The starting design is a nanobody that rests all three CDR loops, and some framework, against a mostly helical face of its target, a bacterial anti-sigma factor antagonist.

Target sequence: MEVTTENENGTLIARAGGRIDGTNAAEFENAMQTAIGGTEGAVVLDCEELSYISSAGLRAILRIAKDLNRRAVKFVLCSLSDPIREVFQISGFDKIINIHANRSGAVSAVAS

Starting nanobody: EVQLVESGGGLVQAGGSLRLSCVASGIDVEDNILAWYRQPPGNERDWVATILLRSTGYADSVKGRFTVSRDNAKNTLYLQMNSLEPEDTATYYCWDFENDIWGQGTLVTVSS

Folding the sequences together gives this model.
Amino acid sequence: MEVTTENENGTLIARAGGRIDGTNAAEFENAMQTAIGGTEGAVVLDCEELSYISSAGLRAILRIAKDLNRRAVKFVLCSLSDPIREVFQISGFDKIINIHANRSGAVSAVAS
Amino acid sequence: EVQLVESGGGLVQAGGSLRLSCVASGIDVEDNILAWYRQPPGNERDWVATILLRSTGYADSVKGRFTVSRDNAKNTLYLQMNSLEPEDTATYYCWDFENDIWGQGTLVTVSS
Repeated sequence: MEVTTENENGTLIARAGGRIDGTNAAEFENAMQTAIGGTEGAVVLDCEELSYISSAGLRAILRIAKDLNRRAVKFVLCSLSDPIREVFQISGFDKIINIHANRSGAVSAVAS
Repeated sequence: EVQLVESGGGLVQAGGSLRLSCVASGIDVEDNILAWYRQPPGNERDWVATILLRSTGYADSVKGRFTVSRDNAKNTLYLQMNSLEPEDTATYYCWDFENDIWGQGTLVTVSS
């Protein structure tokens, strides 16, 4: 499980790769919180390389979404594979977190 | 210690309405990610609705008929269920996503 970051015109792009499960969900959440820090711009979580997510991983993402919502920071996901998108849909998370097909769409959505 | 206690279930005729309550202790309903799930007889738990700060999400099967809300002064999560159908018959559970805590459930029976 890997988290890397870059900045695009004030938007933080975090890329999550590999598997997020009960063994590493806390590590994933800590890495995200460290990368986010005190950012005031929007945050995009790019899931293009994410192959698997468990319920523990979903909870970590929701806690991040809650923290950013409390700070009035826009947070969106992008590039979910079909299997991962189905996990979000079954859990209802796609109804409370904005998800875009690709990074360019996500960045455009938070820029407005 | 976090505890969730559901109430308000009962027998109702199709087309009727019912409001479920979930009283929380150990957390603030205002600040936590909370959800309603339901378990139809002989089936698995299905997601119904989630509330995260100012955001709400609903399963397609209940959208437009069910409304999730909360009363922060009473530390209570509500599920208003309108236009009930026999397929809505289930035990309804309140869930705290962050702590992975479930209530005991309250049974709703919708007769035709």

Numbering is sequential along each chain, not by an antibody scheme. The nanobody's Ile33, Leu52 and Phe97 meet a hydrophobic patch formed by the target's Leu62, Phe93 and Ile96. Its Asp31, Asp60 and Glu98 form salt bridges with the target's Arg70, Lys95 and Lys66, respectively. Every structure and outcome here is computed, not measured in an assay.

Each trial makes substitutions in the baseline, the best nanobody so far.

What happens with aspartate in place of both Thr50, which touches target Ile96 from CDR2, and Glu98, which pairs with target Lys66 from CDR3?

Prediction: The modelled interaction gets much weaker, with no reliable placement of the nanobody. A charge beside Ile96 or a shorter reach toward Lys66 could be responsible.

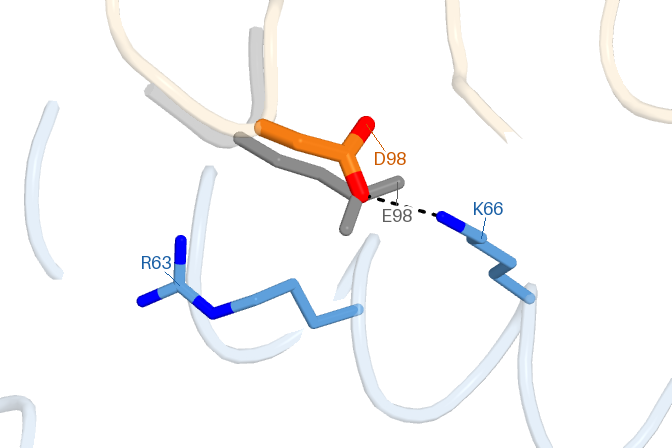
Aspartate (orange) in place of Glu98 (gray), with target Arg63 and Lys66 (blue). Only one of the repeated predictions is pictured each time, with dashes for its possible hydrogen bonds; the text goes by what most predictions agree on, which may be fewer bonds.

What about proline in place of Glu98, the partner of target Lys66?

Prediction: It comes out far behind, and the complex is uncertain. Proline removes the charge and constrains the backbone, and either could hurt.

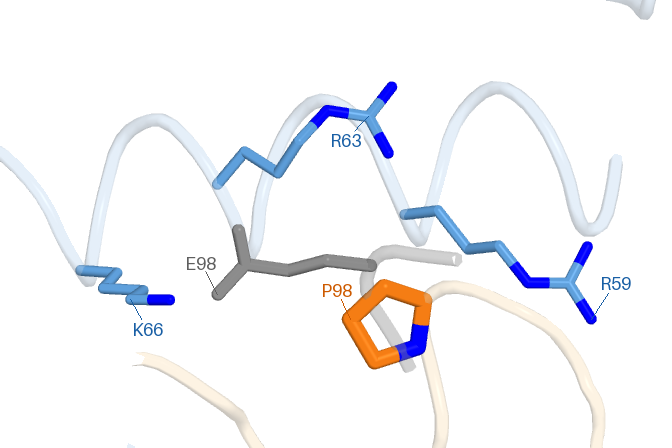
Proline in place of Glu98, with target Arg59, Arg63 and Lys66.

Leu52 in CDR2 lies against target Lys66 and Ile96. How does glutamine fare in its place?

Prediction: The modelled interface deteriorates sharply, leaving no dependable arrangement. A polar amide probably suits these hydrocarbon surfaces poorly.

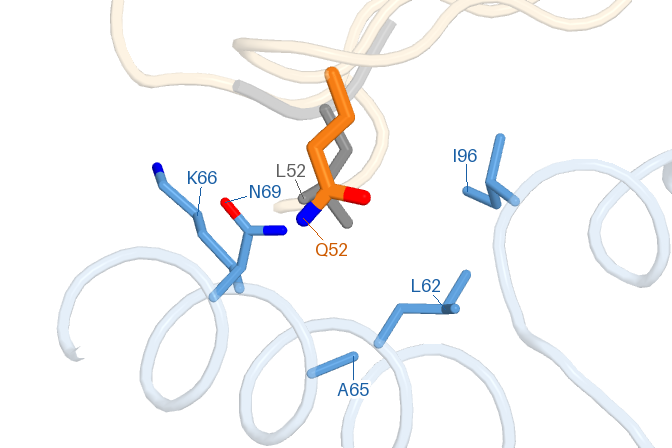
Glutamine in place of Leu52, with target Leu62, Lys66 and Ile96.

Leu53 in CDR2 contacts target Lys66, Asn69 and Arg70. What follows from phenylalanine there, plus asparagine in place of the salt-bridging Glu98?

Prediction: The pair is predicted to impair binding severely, and no clear pose emerges. The lost charge may suffice, though the ring's bulk could contribute.

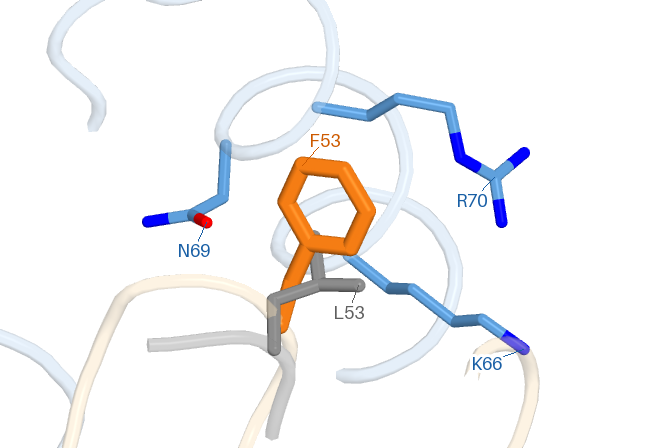
Phenylalanine in place of Leu53, with target Lys66, Asn69 and Arg70.

Ile33 in CDR1 touches target Leu62 and Lys66. What if aspartate takes its place, with asparagine in place of Leu52 beside target Ile96?

Prediction: This design falls far behind and cannot be placed with confidence. Both substitutions bring polar groups to the hydrophobic patch, where shedding water is probably costly.

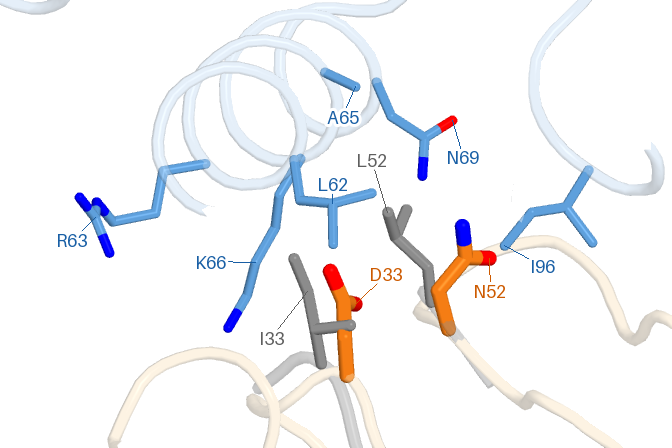
Aspartate in place of Ile33 and asparagine in place of Leu52, with target Leu62, Lys66 and Ile96.

How does glutamine do in place of Glu98, opposite target Lys66?

Prediction: The modelled interaction gets far weaker, its geometry unresolved. Glutamine keeps glutamate's size without its charge, which suggests that the salt bridge matters.

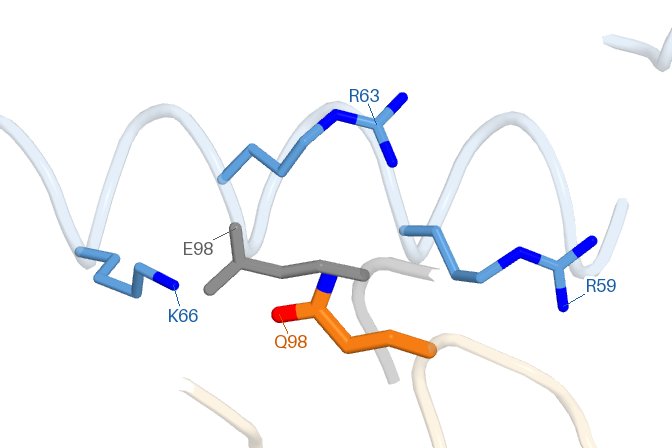
Glutamine in place of Glu98, with target Arg59, Arg63 and Lys66.

Ser55 in CDR2 only grazes target Asn69. What does threonine do in its place?

Prediction: The modelled interface improves, and this becomes the baseline. Thr55 rests against target Ile96, plausibly helped by its extra methyl group.

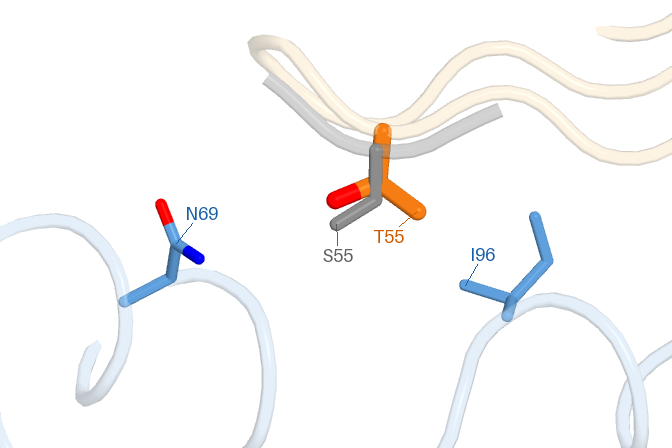
Threonine in place of Ser55, with target Asn69 and Ile96.

What about phenylalanine in place of Ile33 and threonine in place of Leu52, residues that together cover target Leu62, Lys66 and Ile96?

Prediction: Predicted binding is much poorer, with no trustworthy pose. The ring may crowd the patch, or threonine may cover too little of it.

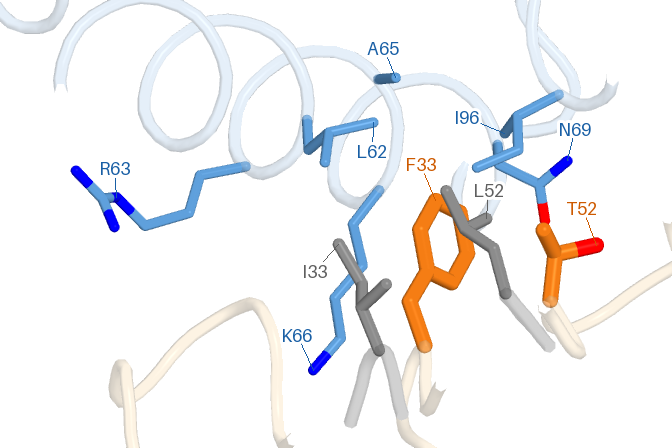
Phenylalanine in place of Ile33 and threonine in place of Leu52, with target Leu62, Lys66 and Ile96.

Asp31 in CDR1 pairs with target Arg70, and its backbone hydrogen-bonds to that residue and Lys66. What if threonine replaces it, with leucine in place of Ile33 beside target Leu62?

Prediction: The design comes out far behind, its placement uncertain. Losing the salt bridge is a plausible cause, but leucine's shape cannot be excluded.

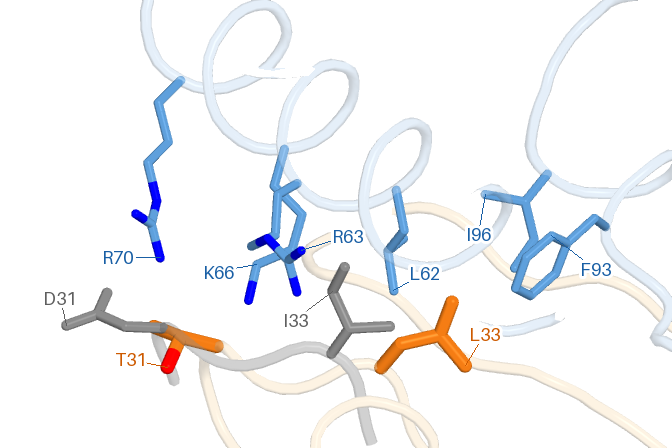
Threonine in place of Asp31 and leucine in place of Ile33, with target Leu62, Lys66 and Arg70.

What does serine alone do in place of Ile33, against target Leu62 and Lys66?

Prediction: The modelled interaction is about unchanged, and the baseline keeps isoleucine. Ser33 merely brushes Lys66, so isoleucine's packing seems dispensable here.

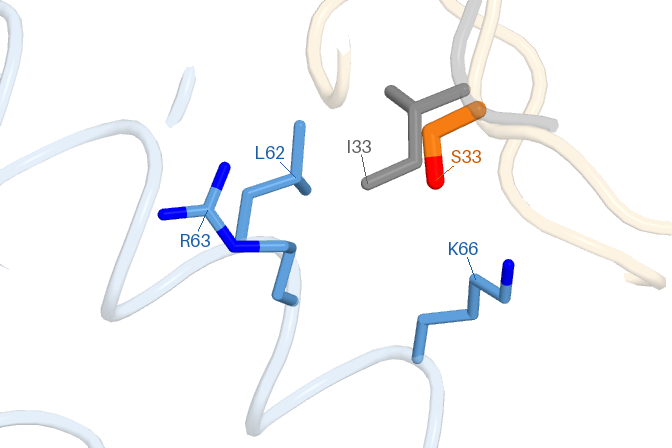
Serine in place of Ile33, with target Leu62, Arg63 and Lys66.

In CDR3, Phe97 contacts target Leu62 and Phe93, while Asp100 touches target Arg59. What comes of glycine in place of Phe97 and glutamine in place of Asp100?

Prediction: The modelled interface deteriorates. Gln100 adds a hydrogen bond to Arg59, but Gly97 hardly reaches the target, and the missing ring probably outweighs that gain.

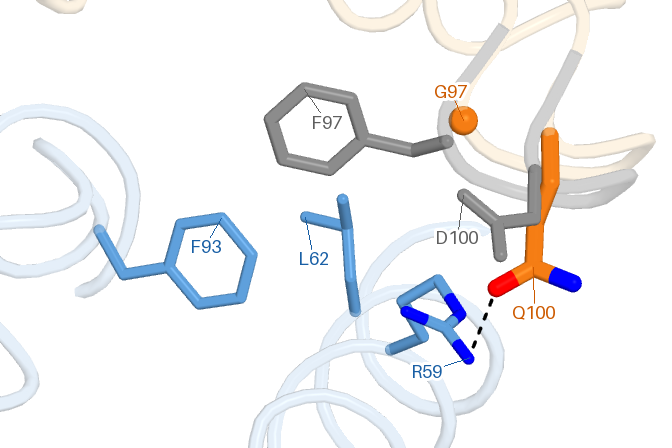
Glycine in place of Phe97 and glutamine in place of Asp100, with target Arg59, Leu62 and Phe93.

Leu53 now touches target Lys66 and Asn69, while Gly57, also in CDR2, skims target Lys95 and Ile96. What about isoleucine in place of Leu53 and lysine in place of Gly57?

Prediction: The modelled interaction gets much stronger, and both substitutions enter the baseline. Ile53 also reaches target Arg70. Lys57 lies along target Lys95 and Ile96 and hydrogen-bonds to target Asn98 and the backbone of Asp94.

The pose shifts too: nanobody Thr50 and Arg54 gain hydrogen bonds, while Trp47 and Thr55 lose some packing. Lysine's long chain and polar tip look useful, but this trial cannot divide the credit.

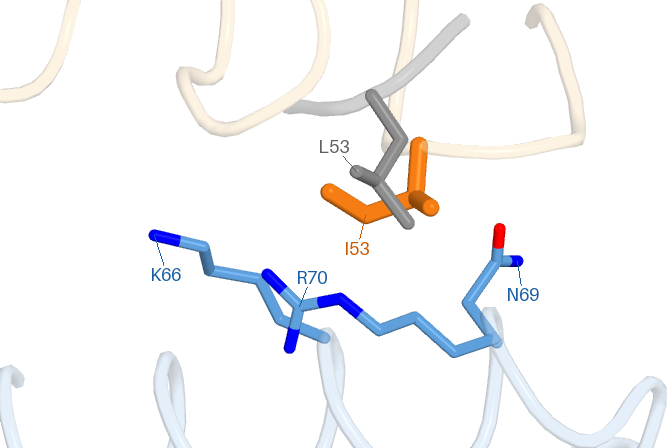
Isoleucine in place of Leu53, with target Lys66, Asn69 and Arg70.

What happens with proline in place of that Lys57, and valine in place of Phe97, which now touches target Leu62, Ser91, Gly92, Phe93 and Ile96?

Prediction: The pair is predicted to impair binding. Pro57 loses lysine's hydrogen bonds, Val97 retains only target Leu62 and Ile96, and nanobody Leu52 loses packing. Both new side chains may be too short.

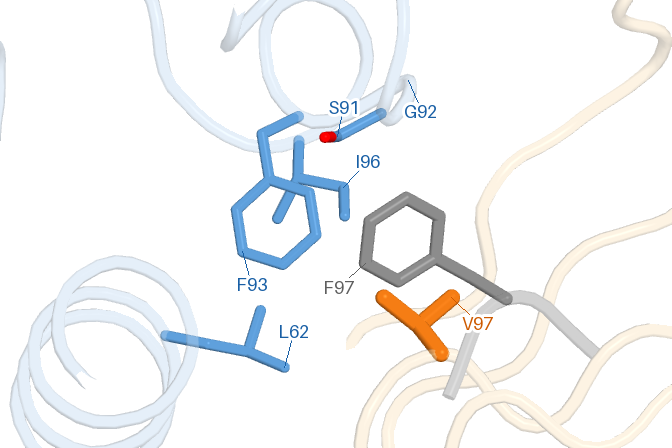
Valine in place of Phe97, with target Leu62, Ser91, Phe93 and Ile96.

What about tryptophan in place of the same Phe97, with valine in place of Ile33, now against target Leu62, Lys66 and Ile96?

Prediction: This design comes out far ahead and becomes the baseline. Trp97 contacts target Leu58, Leu62, Phe93 and Ile96 and hydrogen-bonds to the backbone of target Ser91. Val33 keeps Leu62 and Ile96. The larger ring and its NH donor probably suit this patch, though valine may help by making room.

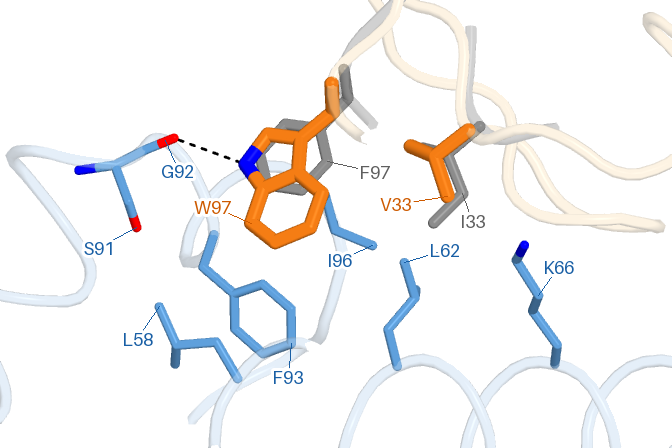
Tryptophan in place of Phe97 and valine in place of Ile33, with target Leu58, Leu62, Ser91 and Phe93.

Asn32 in CDR1 grazes target Lys66, while Ile53 rests on target Lys66, Asn69 and Arg70. How do leucine in place of Asn32 and glutamine in place of Ile53 fare?

Prediction: The modelled interaction gets weaker. Leu32 finds no lasting contact, and target Arg70 loses both its packing with position 53 and its salt bridge to nanobody Asp31, which may explain the decline.

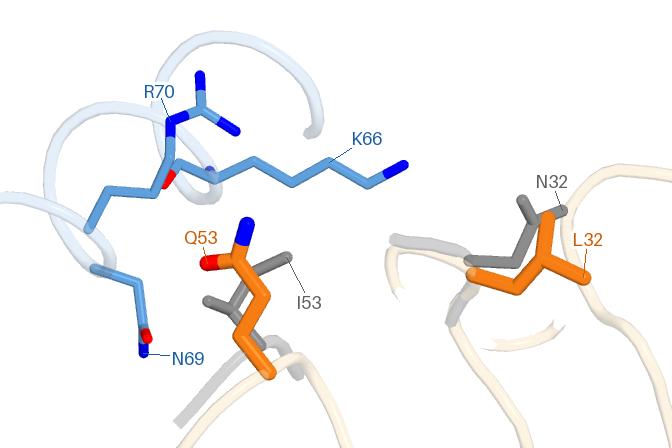
Leucine in place of Asn32 and glutamine in place of Ile53, with target Lys66, Asn69 and Arg70.

Arg54 in CDR2 hydrogen-bonds through its backbone to target Asn69. What does glutamine do in its place?

Prediction: Predicted binding stays about level, so arginine remains. Gln54 keeps that bond and adds others to the backbone of target Asn69 and Arg70, without evident benefit.

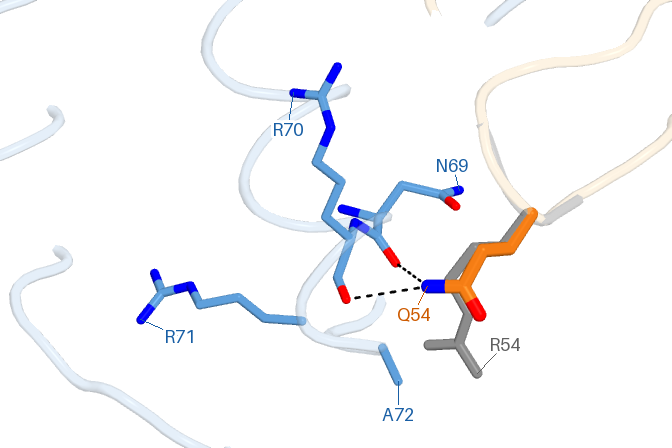
Glutamine in place of Arg54, with target Asn69 and Arg70.

What about leucine in place of Arg54 and valine in place of Thr55, where both current residues hydrogen-bond to target Asn69?

Prediction: The modelled interface deteriorates. Both new residues touch Asn69 and Leu54 keeps the backbone bond, but Val55 lacks threonine's hydroxyl, and nanobody Leu52 loses its hold on target Asn69 and Ile96. A disrupted network around Asn69 is the likely cost.

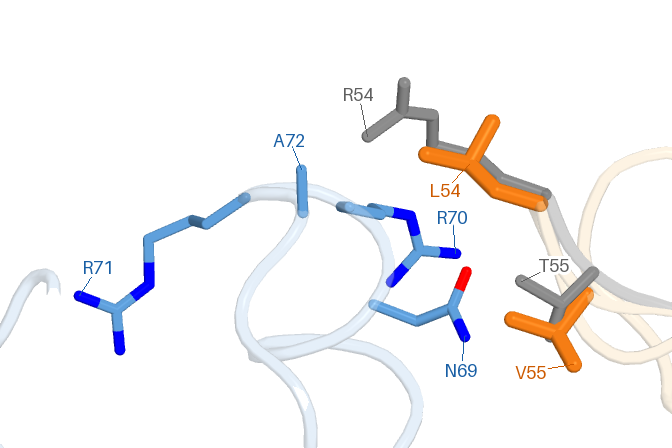
Leucine in place of Arg54 and valine in place of Thr55, with target Asn69 and Arg70.

The best design overall carries Val33, Ile53, Thr55, Lys57 and Trp97. It comes out far ahead of the start in the prediction, with a confidently modelled interface.

Final nanobody: EVQLVESGGGLVQAGGSLRLSCVASGIDVEDNVLAWYRQPPGNERDWVATILIRTTKYADSVKGRFTVSRDNAKNTLYLQMNSLEPEDTATYYCWDWENDIWGQGTLVTVSS

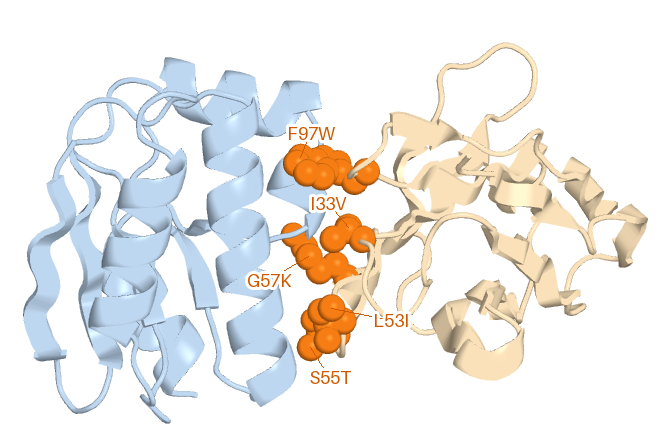
The final complex, with the target pale blue, the nanobody pale orange and its substituted side chains as orange spheres.

Against this target, the predictions favor a large aromatic residue at nanobody position 97 and leucine at 52, covering the patch around target Leu62 and Ile96. They favor the acidic Asp31 and Glu98 opposite target Arg70 and Lys66. In CDR2, they favor isoleucine at 53 together with lysine at 57, which reaches the target backbone, and threonine at 55 to hydrogen-bond with target Asn69. Position 33 can be small, and 54 tolerates glutamine.

They argue against removing either acid, making 52 polar or shrinking 97, although the evidence for positions 31, 53, 57 and 97 comes only from paired substitutions.